Mutating a minibinder against a bacterial DM2 domain-containing protein

The starting design is a 70-residue minibinder that lays its first and third helices against a bacterial DM2 domain-containing protein.

Target sequence: MAAKNNALNKPVTLSSELENVVGKGPMTRAQVTSKVWEHIKANDLQDANDRRMINPDAKLGAVIGKDQISMFKMTAAVSKHLT

Starting binder: QLSLSEKIDLLASAYRTYFLMEAGMPLEEAVERADKVAKKVAKRIKESSKDDFDEIADIFEEEFDKLENQ

In silico complex, binder last:
């Protein structure tokens, strides 16, 4: 395992809003990312014309906002809910 | 706090995860594409002095779009 990003390997604490989407923490940032994508796929939240864009449902919207957002901007928004 | 490097690594990881799950892209190709974008983003951030994760994500998206339109 690469040692370069040690802070990214430790569990983080999730907000209540994020736990509604991904389940109870603590968990690593990699686990959060994977579980967010599971939610997106399970609820078909990707835009039909541009699969990089996310159309949030109510649960995910509490974390990333209700408007369409790119997966990159989603990453930044989710990070605000981790400590 | 996440460092600049860690923020870029998270965005690159999101990119790789997307391609692996969505397109079945071979891991090696996903890594190569993400690395190209991450290097360009790091250079731009250095020049602009931006540190905010939201702004870094905007720049990452711009560089991603440039690579896709080559």
């Amino acid at each position: 395992m690469a040692a370069k990003n040690n802070a990214l390997n430790k569990p983080v604490t999730l907000s209540s809003e994020l736990e509604n989407v991904v389940g109870k923490g603590p968990m690593t940032r990699a686990q959060v990312t994977s579980k967010v994508w599971e939610h997106i796929k399970a609820n078909d939240l990707q835009d039909a014309n541009d699969r990089r864009m996310i159309n949030p449902d109510a649960k995910l919207g509490a974390v990333i906002g209700k408007d369409q957002i790119s997966m990159f901007k989603m990453t930044a928004a989710v990070s605000k809910h981790l400590t | 706090q996440l460092s600049l490097s860690e923020k870029i690594d998270l965005l690159a990881s999101a990119y790789r995860t997307y391609f692996l799950m969505e397109a079945g892209m071979p891991l090696e190709e996903a890594v190569e594409r993400a690395d190209k974008v991450a290097k360009k983003v790091a250079k731009r951030i250095k020049e602009s002095s931006k540190d905010d994760f939201d702004e870094i994500a905007d720049i990452f998206e711009e560089e991603f779009d440039k690579l896709e339109n080559q």

Binder Leu11, Ala57, Phe60 and Phe64 gather around target Phe72, while binder Thr17 and Met21 rest against target Trp37. Around these hydrophobic contacts, binder Glu22 forms salt bridges with target Lys41 and Arg51, binder Asp54 and Asp58 with target Lys73, and binder Asp65 with target Arg52.

The structures and binding outcomes here are all predictions, with no measurements behind them. Each trial mutates the binder and is compared with the parent sequence, meaning the best design up to that point.

1. Phe53 to Met, Asp54 to Pro and Glu61 to Phe all fall in helix 3. Phe53 touches target Ala76 and Ser79, Asp54 pairs with target Lys73, and Glu61 hydrogen-bonds to target Ser70 beside Phe72. The variant is predicted to bind more weakly and is dropped. Phe61 reaches target Arg52, Met53, Ser70 and Phe72, but the polar bonds from positions 54 and 61 disappear. The new packing probably cannot repay that loss, and proline may strain the helix.

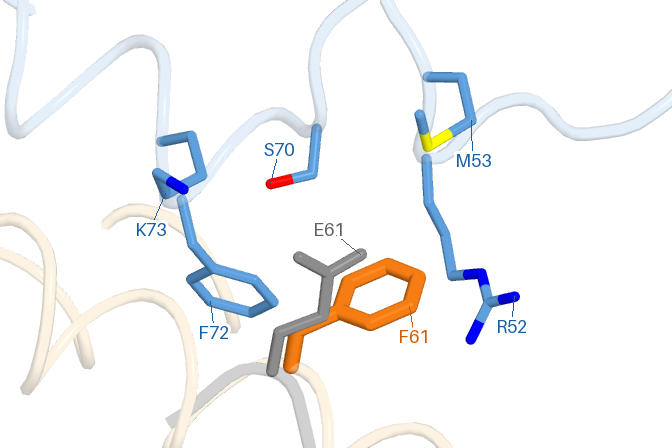
Glu61 to Phe, with the old side chain gray, the new one orange, and target residues including Arg52, Ser70 and Phe72 blue. Throughout, dashed lines are the polar contacts of just the one model drawn; only those that persist from model to model count as bonds in the text.

2. Leu2 to Glu changes a loop residue lying against target Arg29, and Tyr15 to Val changes a helix 1 residue that grazes target Phe72. Predicted binding is about the same, so the parent sequence stays. Glu2 forms a salt bridge with target Arg29 and Val15 meets target Phe72, but binder Asp54 loses its bonds to target Lys73. The gains and losses may cancel.

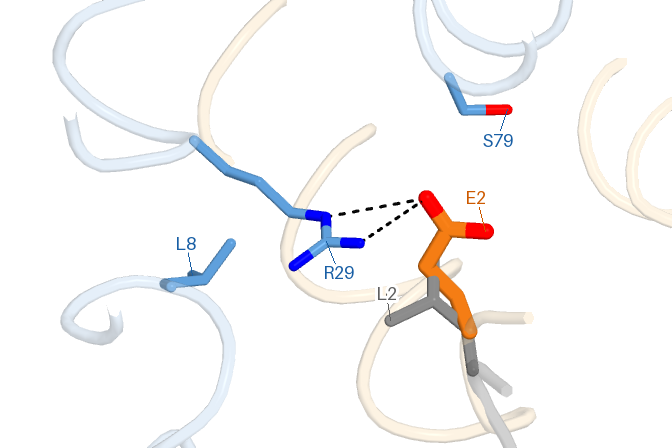
Leu2 to Glu near target Leu8, Arg29 and Ser79.

3. Ala57 to Thr, Phe60 to Val and Phe64 to Tyr alter helix 3 residues that all touch target Phe72. This design is predicted to bind more weakly and is set aside. It cannot be placed reliably on the target, so there are no new contacts to read. Shrinking one side chain and adding hydroxyls to the others plausibly spoils the hydrophobic cradle for that target ring.

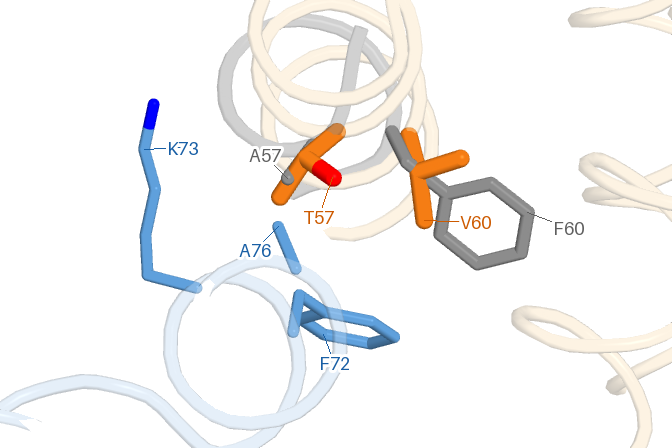
Ala57 to Thr and Phe60 to Val beside target Phe72, Lys73 and Ala76.

4. Leu10 to Tyr comes with Glu61 to Asp. Leu10, in helix 1, touches target Leu8 and Arg29, while Glu61 contacts target Ser70 and Phe72. The pair is predicted to bind more tightly and becomes the parent sequence. Tyr10 additionally reaches target Thr75, and Asp61 adds a salt bridge and a backbone hydrogen bond with target Arg52. Either the broader ring or the repositioned carboxylate could explain the gain.

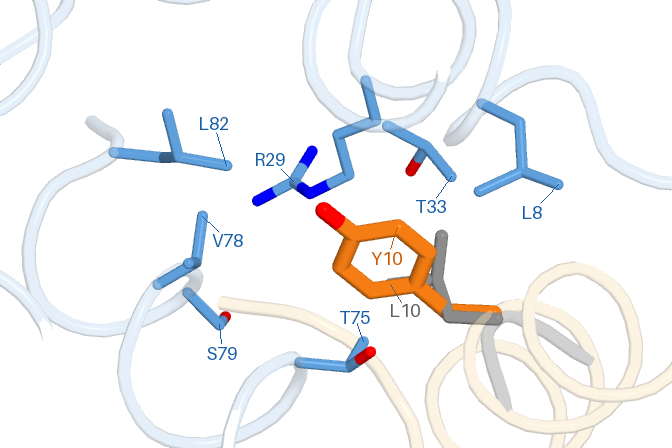
Leu10 to Tyr among target Leu8, Arg29, Thr33 and Thr75.

5. Tyr10 to Leu removes the ring lying against target Leu8, Arg29 and Thr75, and Tyr18 to Phe trims a helix 1 residue touching target Arg51 and Met71. Modelled binding hardly moves, and neither mutation is kept. Leu10 loses target Thr75, while Phe18 keeps both neighbours, suggesting that its packing does not need the hydroxyl.

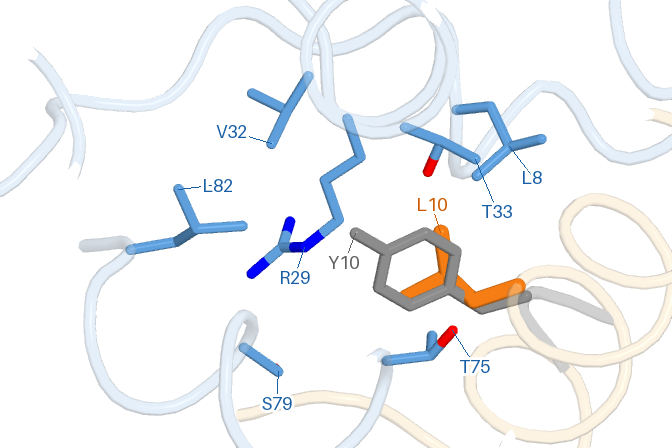
Tyr10 to Leu with target Leu8, Arg29 and Thr75.

6. Ala14 to Val and Thr17 to Leu sit about a turn apart on helix 1, where Ala14 only brushes target Thr75 and Thr17 touches target Trp37. With both, the binder is predicted to bind more tightly, and they are carried forward. Val14 settles against target Met71 and Thr75, and Leu17 spans target Thr33 and Trp37. The larger hydrophobic side chains probably fill spare room between the target helices, though their shares cannot be separated.

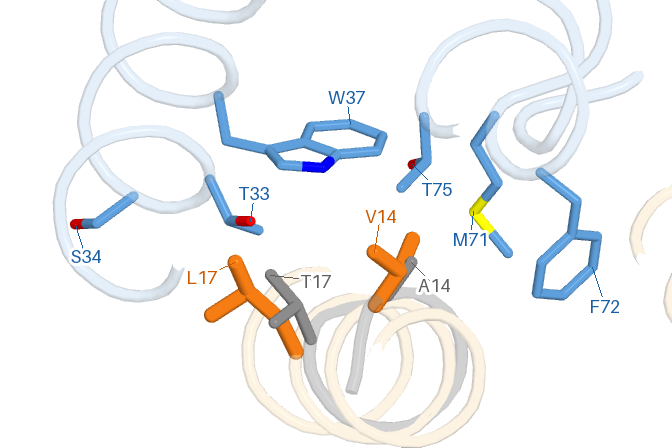
Ala14 to Val and Thr17 to Leu facing target Thr33, Trp37, Met71 and Thr75.

7. Glu6 to Asp shortens a helix 1 residue touching target Asn5 and Ala7, and Tyr10 to Leu again replaces the ring beside target Leu8, Arg29 and Thr75. The prediction is essentially level, leaving the parent sequence in place. Asp6 moves to target Leu8, Leu10 keeps only target Thr75, and binder Val14 picks up target Phe72. Neighbouring contacts may compensate for the missing ring.

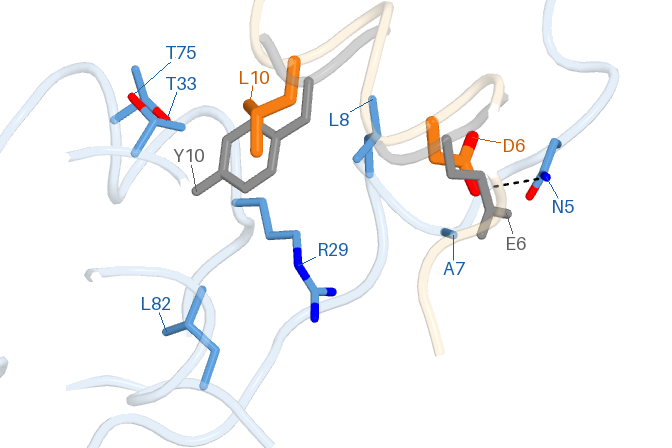
Tyr10 to Leu and Glu6 to Asp near target Asn5, Ala7, Leu8, Arg29 and Thr75.

8. Glu22 to Lys is paired with Asp54 to Gln. Glu22, in helix 1, bridges target Lys41 and Arg51 and hydrogen-bonds to target Gln46, while Asp54 now pairs with target Lys73 and Lys80. The result is predicted to bind more weakly and is discarded. Lys22 finds no lasting partner, and Gln54 merely touches target Ala76. Losing salt bridges at both basic patches is the likely cause, perhaps with repulsion of the new lysine.

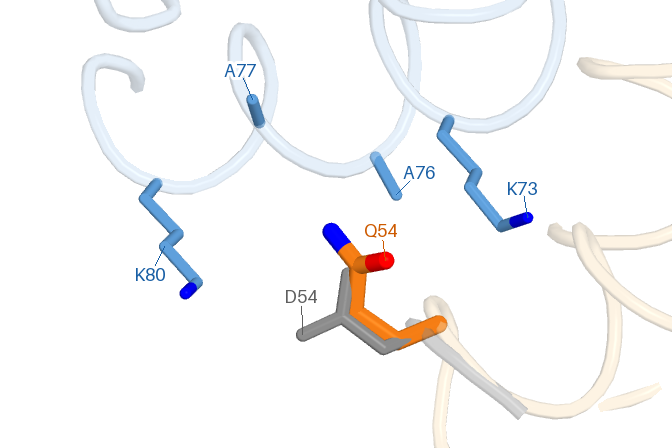
Asp54 to Gln beside target Lys73, Ala76 and Lys80.

9. This trial combines Glu22 to Asp, Phe53 to Leu and Phe64 to Tyr. Glu22 engages target Lys41, Gln46 and Arg51, Phe53 touches target Ala76 and Ser79, and Phe64 meets target Arg52, Met71 and Phe72. No clear change in binding is predicted, and none is retained. Asp22 preserves the salt bridges and hydrogen bond, so charge may matter more than length there. Leu53 loses target Ser79 and Tyr64 loses target Met71, apparently at little net cost.

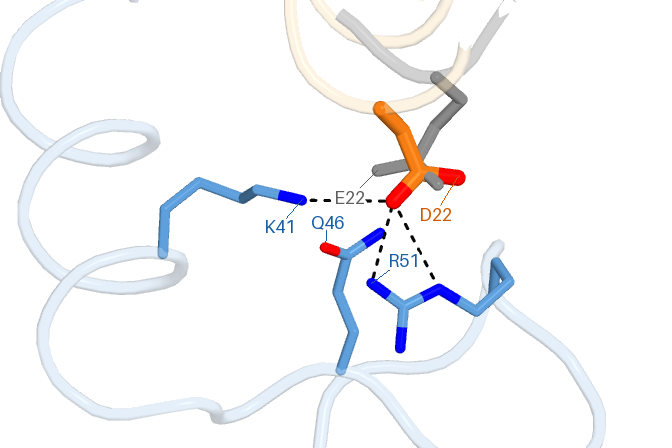
Glu22 to Asp with target Lys41, Gln46 and Arg51.

10. Tyr10 to Arg and Leu11 to Asn change neighbours in helix 1. Tyr10 lies against target Leu8, Arg29 and Thr75, and Leu11 against target Phe72 and Thr75. The parent sequence stays, as this variant is predicted to bind more weakly. Arg10 hydrogen-bonds to target Thr33 and the backbone of target Arg29, and Asn11 to target Thr75. Those bonds may be outweighed by placing a positive charge near target Arg29, or a polar amide against target Phe72.

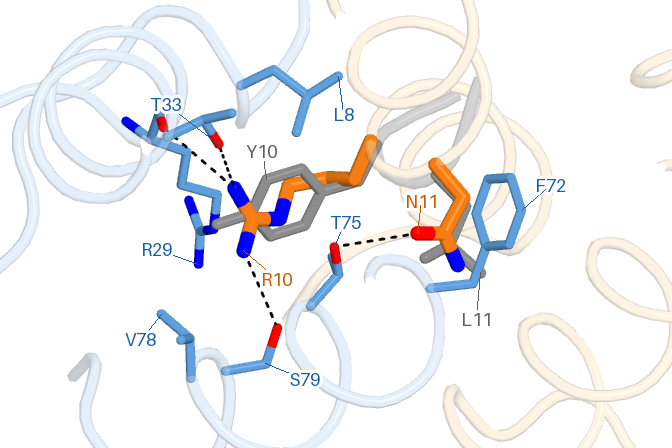
Tyr10 to Arg and Leu11 to Asn among target Arg29, Thr33, Phe72 and Thr75.

11. Tyr18 to Phe returns, now with Phe19 to Leu. Tyr18 touches target Arg51 and Met71, while Phe19 has no stable contact with the target. This version is predicted to bind more tightly, and both mutations join the parent sequence. Phe18 adds target Arg52, and Leu19 stays off the interface. The less polar ring may fit better along the arginine side chains, but Phe18 gives no net gain in trial 5, so an indirect effect of Leu19 is also possible.

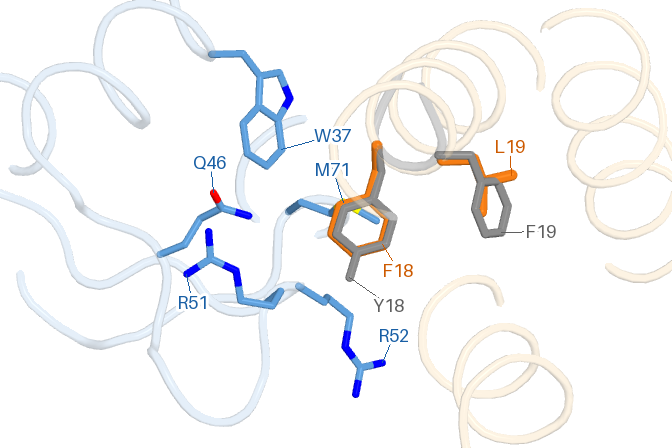
Tyr18 to Phe and Phe19 to Leu with target Arg51, Arg52 and Met71.

12. Tyr10 to Leu and Leu17 to Thr restore two starting residues. Here Tyr10 contacts target Leu8, Arg29 and Thr75, and Leu17 contacts target Trp37. The reverted binder is predicted to bind more weakly and is not kept. Both positions hold the same partners, so their contacts explain little, although binder Phe18 loses target Arg52. Since Leu10 is tolerated in trials 5 and 7, the smaller, more polar Thr17 is the likelier cause.

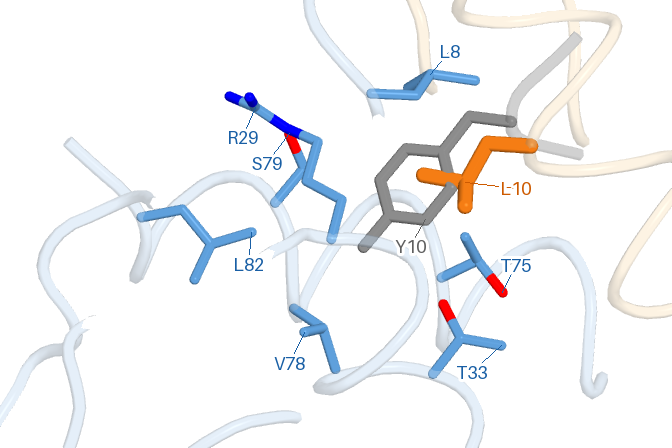
Tyr10 to Leu beside target Leu8, Arg29, Thr33 and Thr75.

13. Glu22 to Ile replaces the partner of target Lys41, Gln46 and Arg51, and Asp54 to Pro replaces a partner of target Lys73. This combination is predicted to bind far more weakly and is rejected. No dependable bound arrangement emerges. As in trial 8, both acids are gone, which probably removes important electrostatic anchors, and proline may also disturb helix 3.

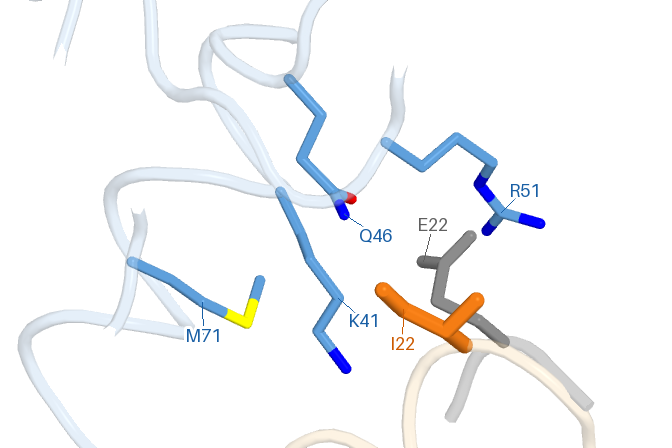
Glu22 to Ile near target Lys41, Gln46 and Arg51.

14. Ser5 to Lys and Glu6 to Asp in helix 1 accompany Leu67 to Glu in helix 3. Of the old residues, only Glu6 steadily touches the target, at Ala7. The new design is predicted to bind more tightly and takes over as the parent sequence. Asp6 keeps that contact, Lys5 and Glu67 make none, and binder Asp54 regains a salt bridge to target Lys80. The local contacts do not explain the gain, which may be indirect.

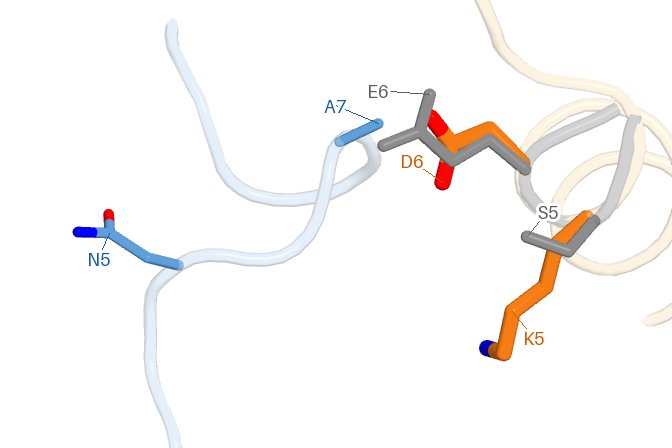
Glu6 to Asp and Ser5 to Lys near target Asn5 and Ala7.

15. Tyr10 to Glu is tried with Asp61 to Glu. Tyr10 touches target Leu8, Arg29 and Thr75, while Asp61 bonds to target Arg52 and Ser70. Computed binding is much the same, so the parent sequence is retained. Glu10 forms a salt bridge with target Arg29 as Glu61 loses its bonds to target Arg52. One charge pair may be standing in for the other.

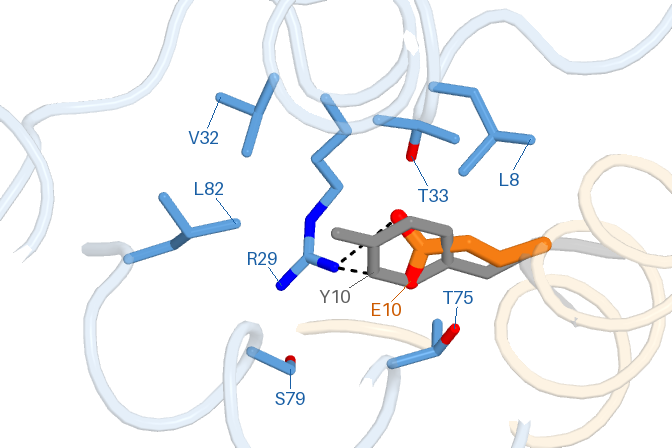
Tyr10 to Glu among target Leu8, Arg29 and Thr75.

16. Leu20 to Met in helix 1 and Ile45 to Val in helix 2 involve residues with no persistent target contact. Predicted binding stays about level, and neither is adopted. The replacements also remain off the interface, and the fold probably accommodates such conservative swaps.

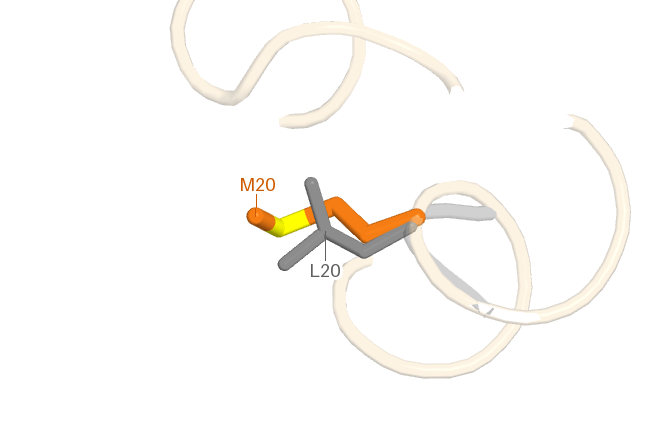
Leu20 to Met, with no target residue close enough to draw.

17. Leu17 to Pro changes the residue against target Thr33 and Trp37, and Asp54 to Thr changes the partner of target Lys73 and Lys80. The mutant is predicted to bind more weakly and is dropped. Pro17 keeps only target Trp37, Thr54 disengages, and binder Val14 trades target Thr75 for Thr33 and Trp37. Lost salt bridges and a proline distorting helix 1 could both contribute.

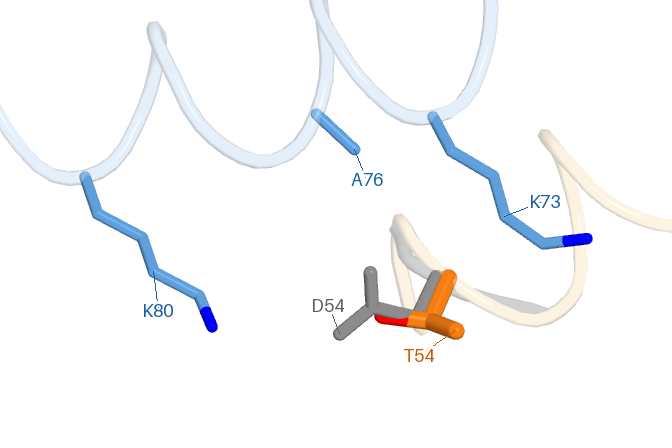
Asp54 to Thr beside target Lys73, Ala76 and Lys80.

The best design comes from trial 14 and is predicted to bind far more tightly than the start, with a confidently modelled interface. It carries Ser5 to Lys, Glu6 to Asp, Leu10 to Tyr, Ala14 to Val, Thr17 to Leu, Tyr18 to Phe, Phe19 to Leu, Glu61 to Asp and Leu67 to Glu.

Final binder: QLSLKDKIDYLASVYRLFLLMEAGMPLEEAVERADKVAKKVAKRIKESSKDDFDEIADIFDEEFDKEENQ

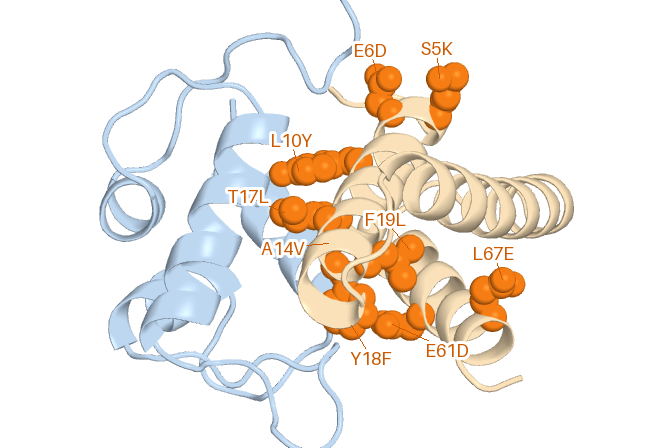
The final complex, with the target pale blue, the binder pale orange and side chains that differ from the start as orange spheres.

For this target, the predictions favor a hydrophobic centre edged with acids, although every trial combines mutations, so individual preferences are inferred. Binder Leu11, Ala57, Phe60 and an aromatic residue at 64 surround target Phe72, while binder Val14, Leu17, Phe18 and Met21 cover the surface around target Trp37 and Met71. Binder position 10 is more permissive, with Tyr retained but Leu and Glu tolerated in some combinations.

At the edges, the predictions favor Glu or Asp at binder position 22 for target Lys41 and Arg51, Asp at 54 for target Lys73 and Lys80, and an acid at 61, where Asp also reaches target Arg52. They argue against removing those acids, putting proline in the contacting helices, making the residues around target Phe72 broadly smaller or more polar, or facing target Arg29 with another positive charge.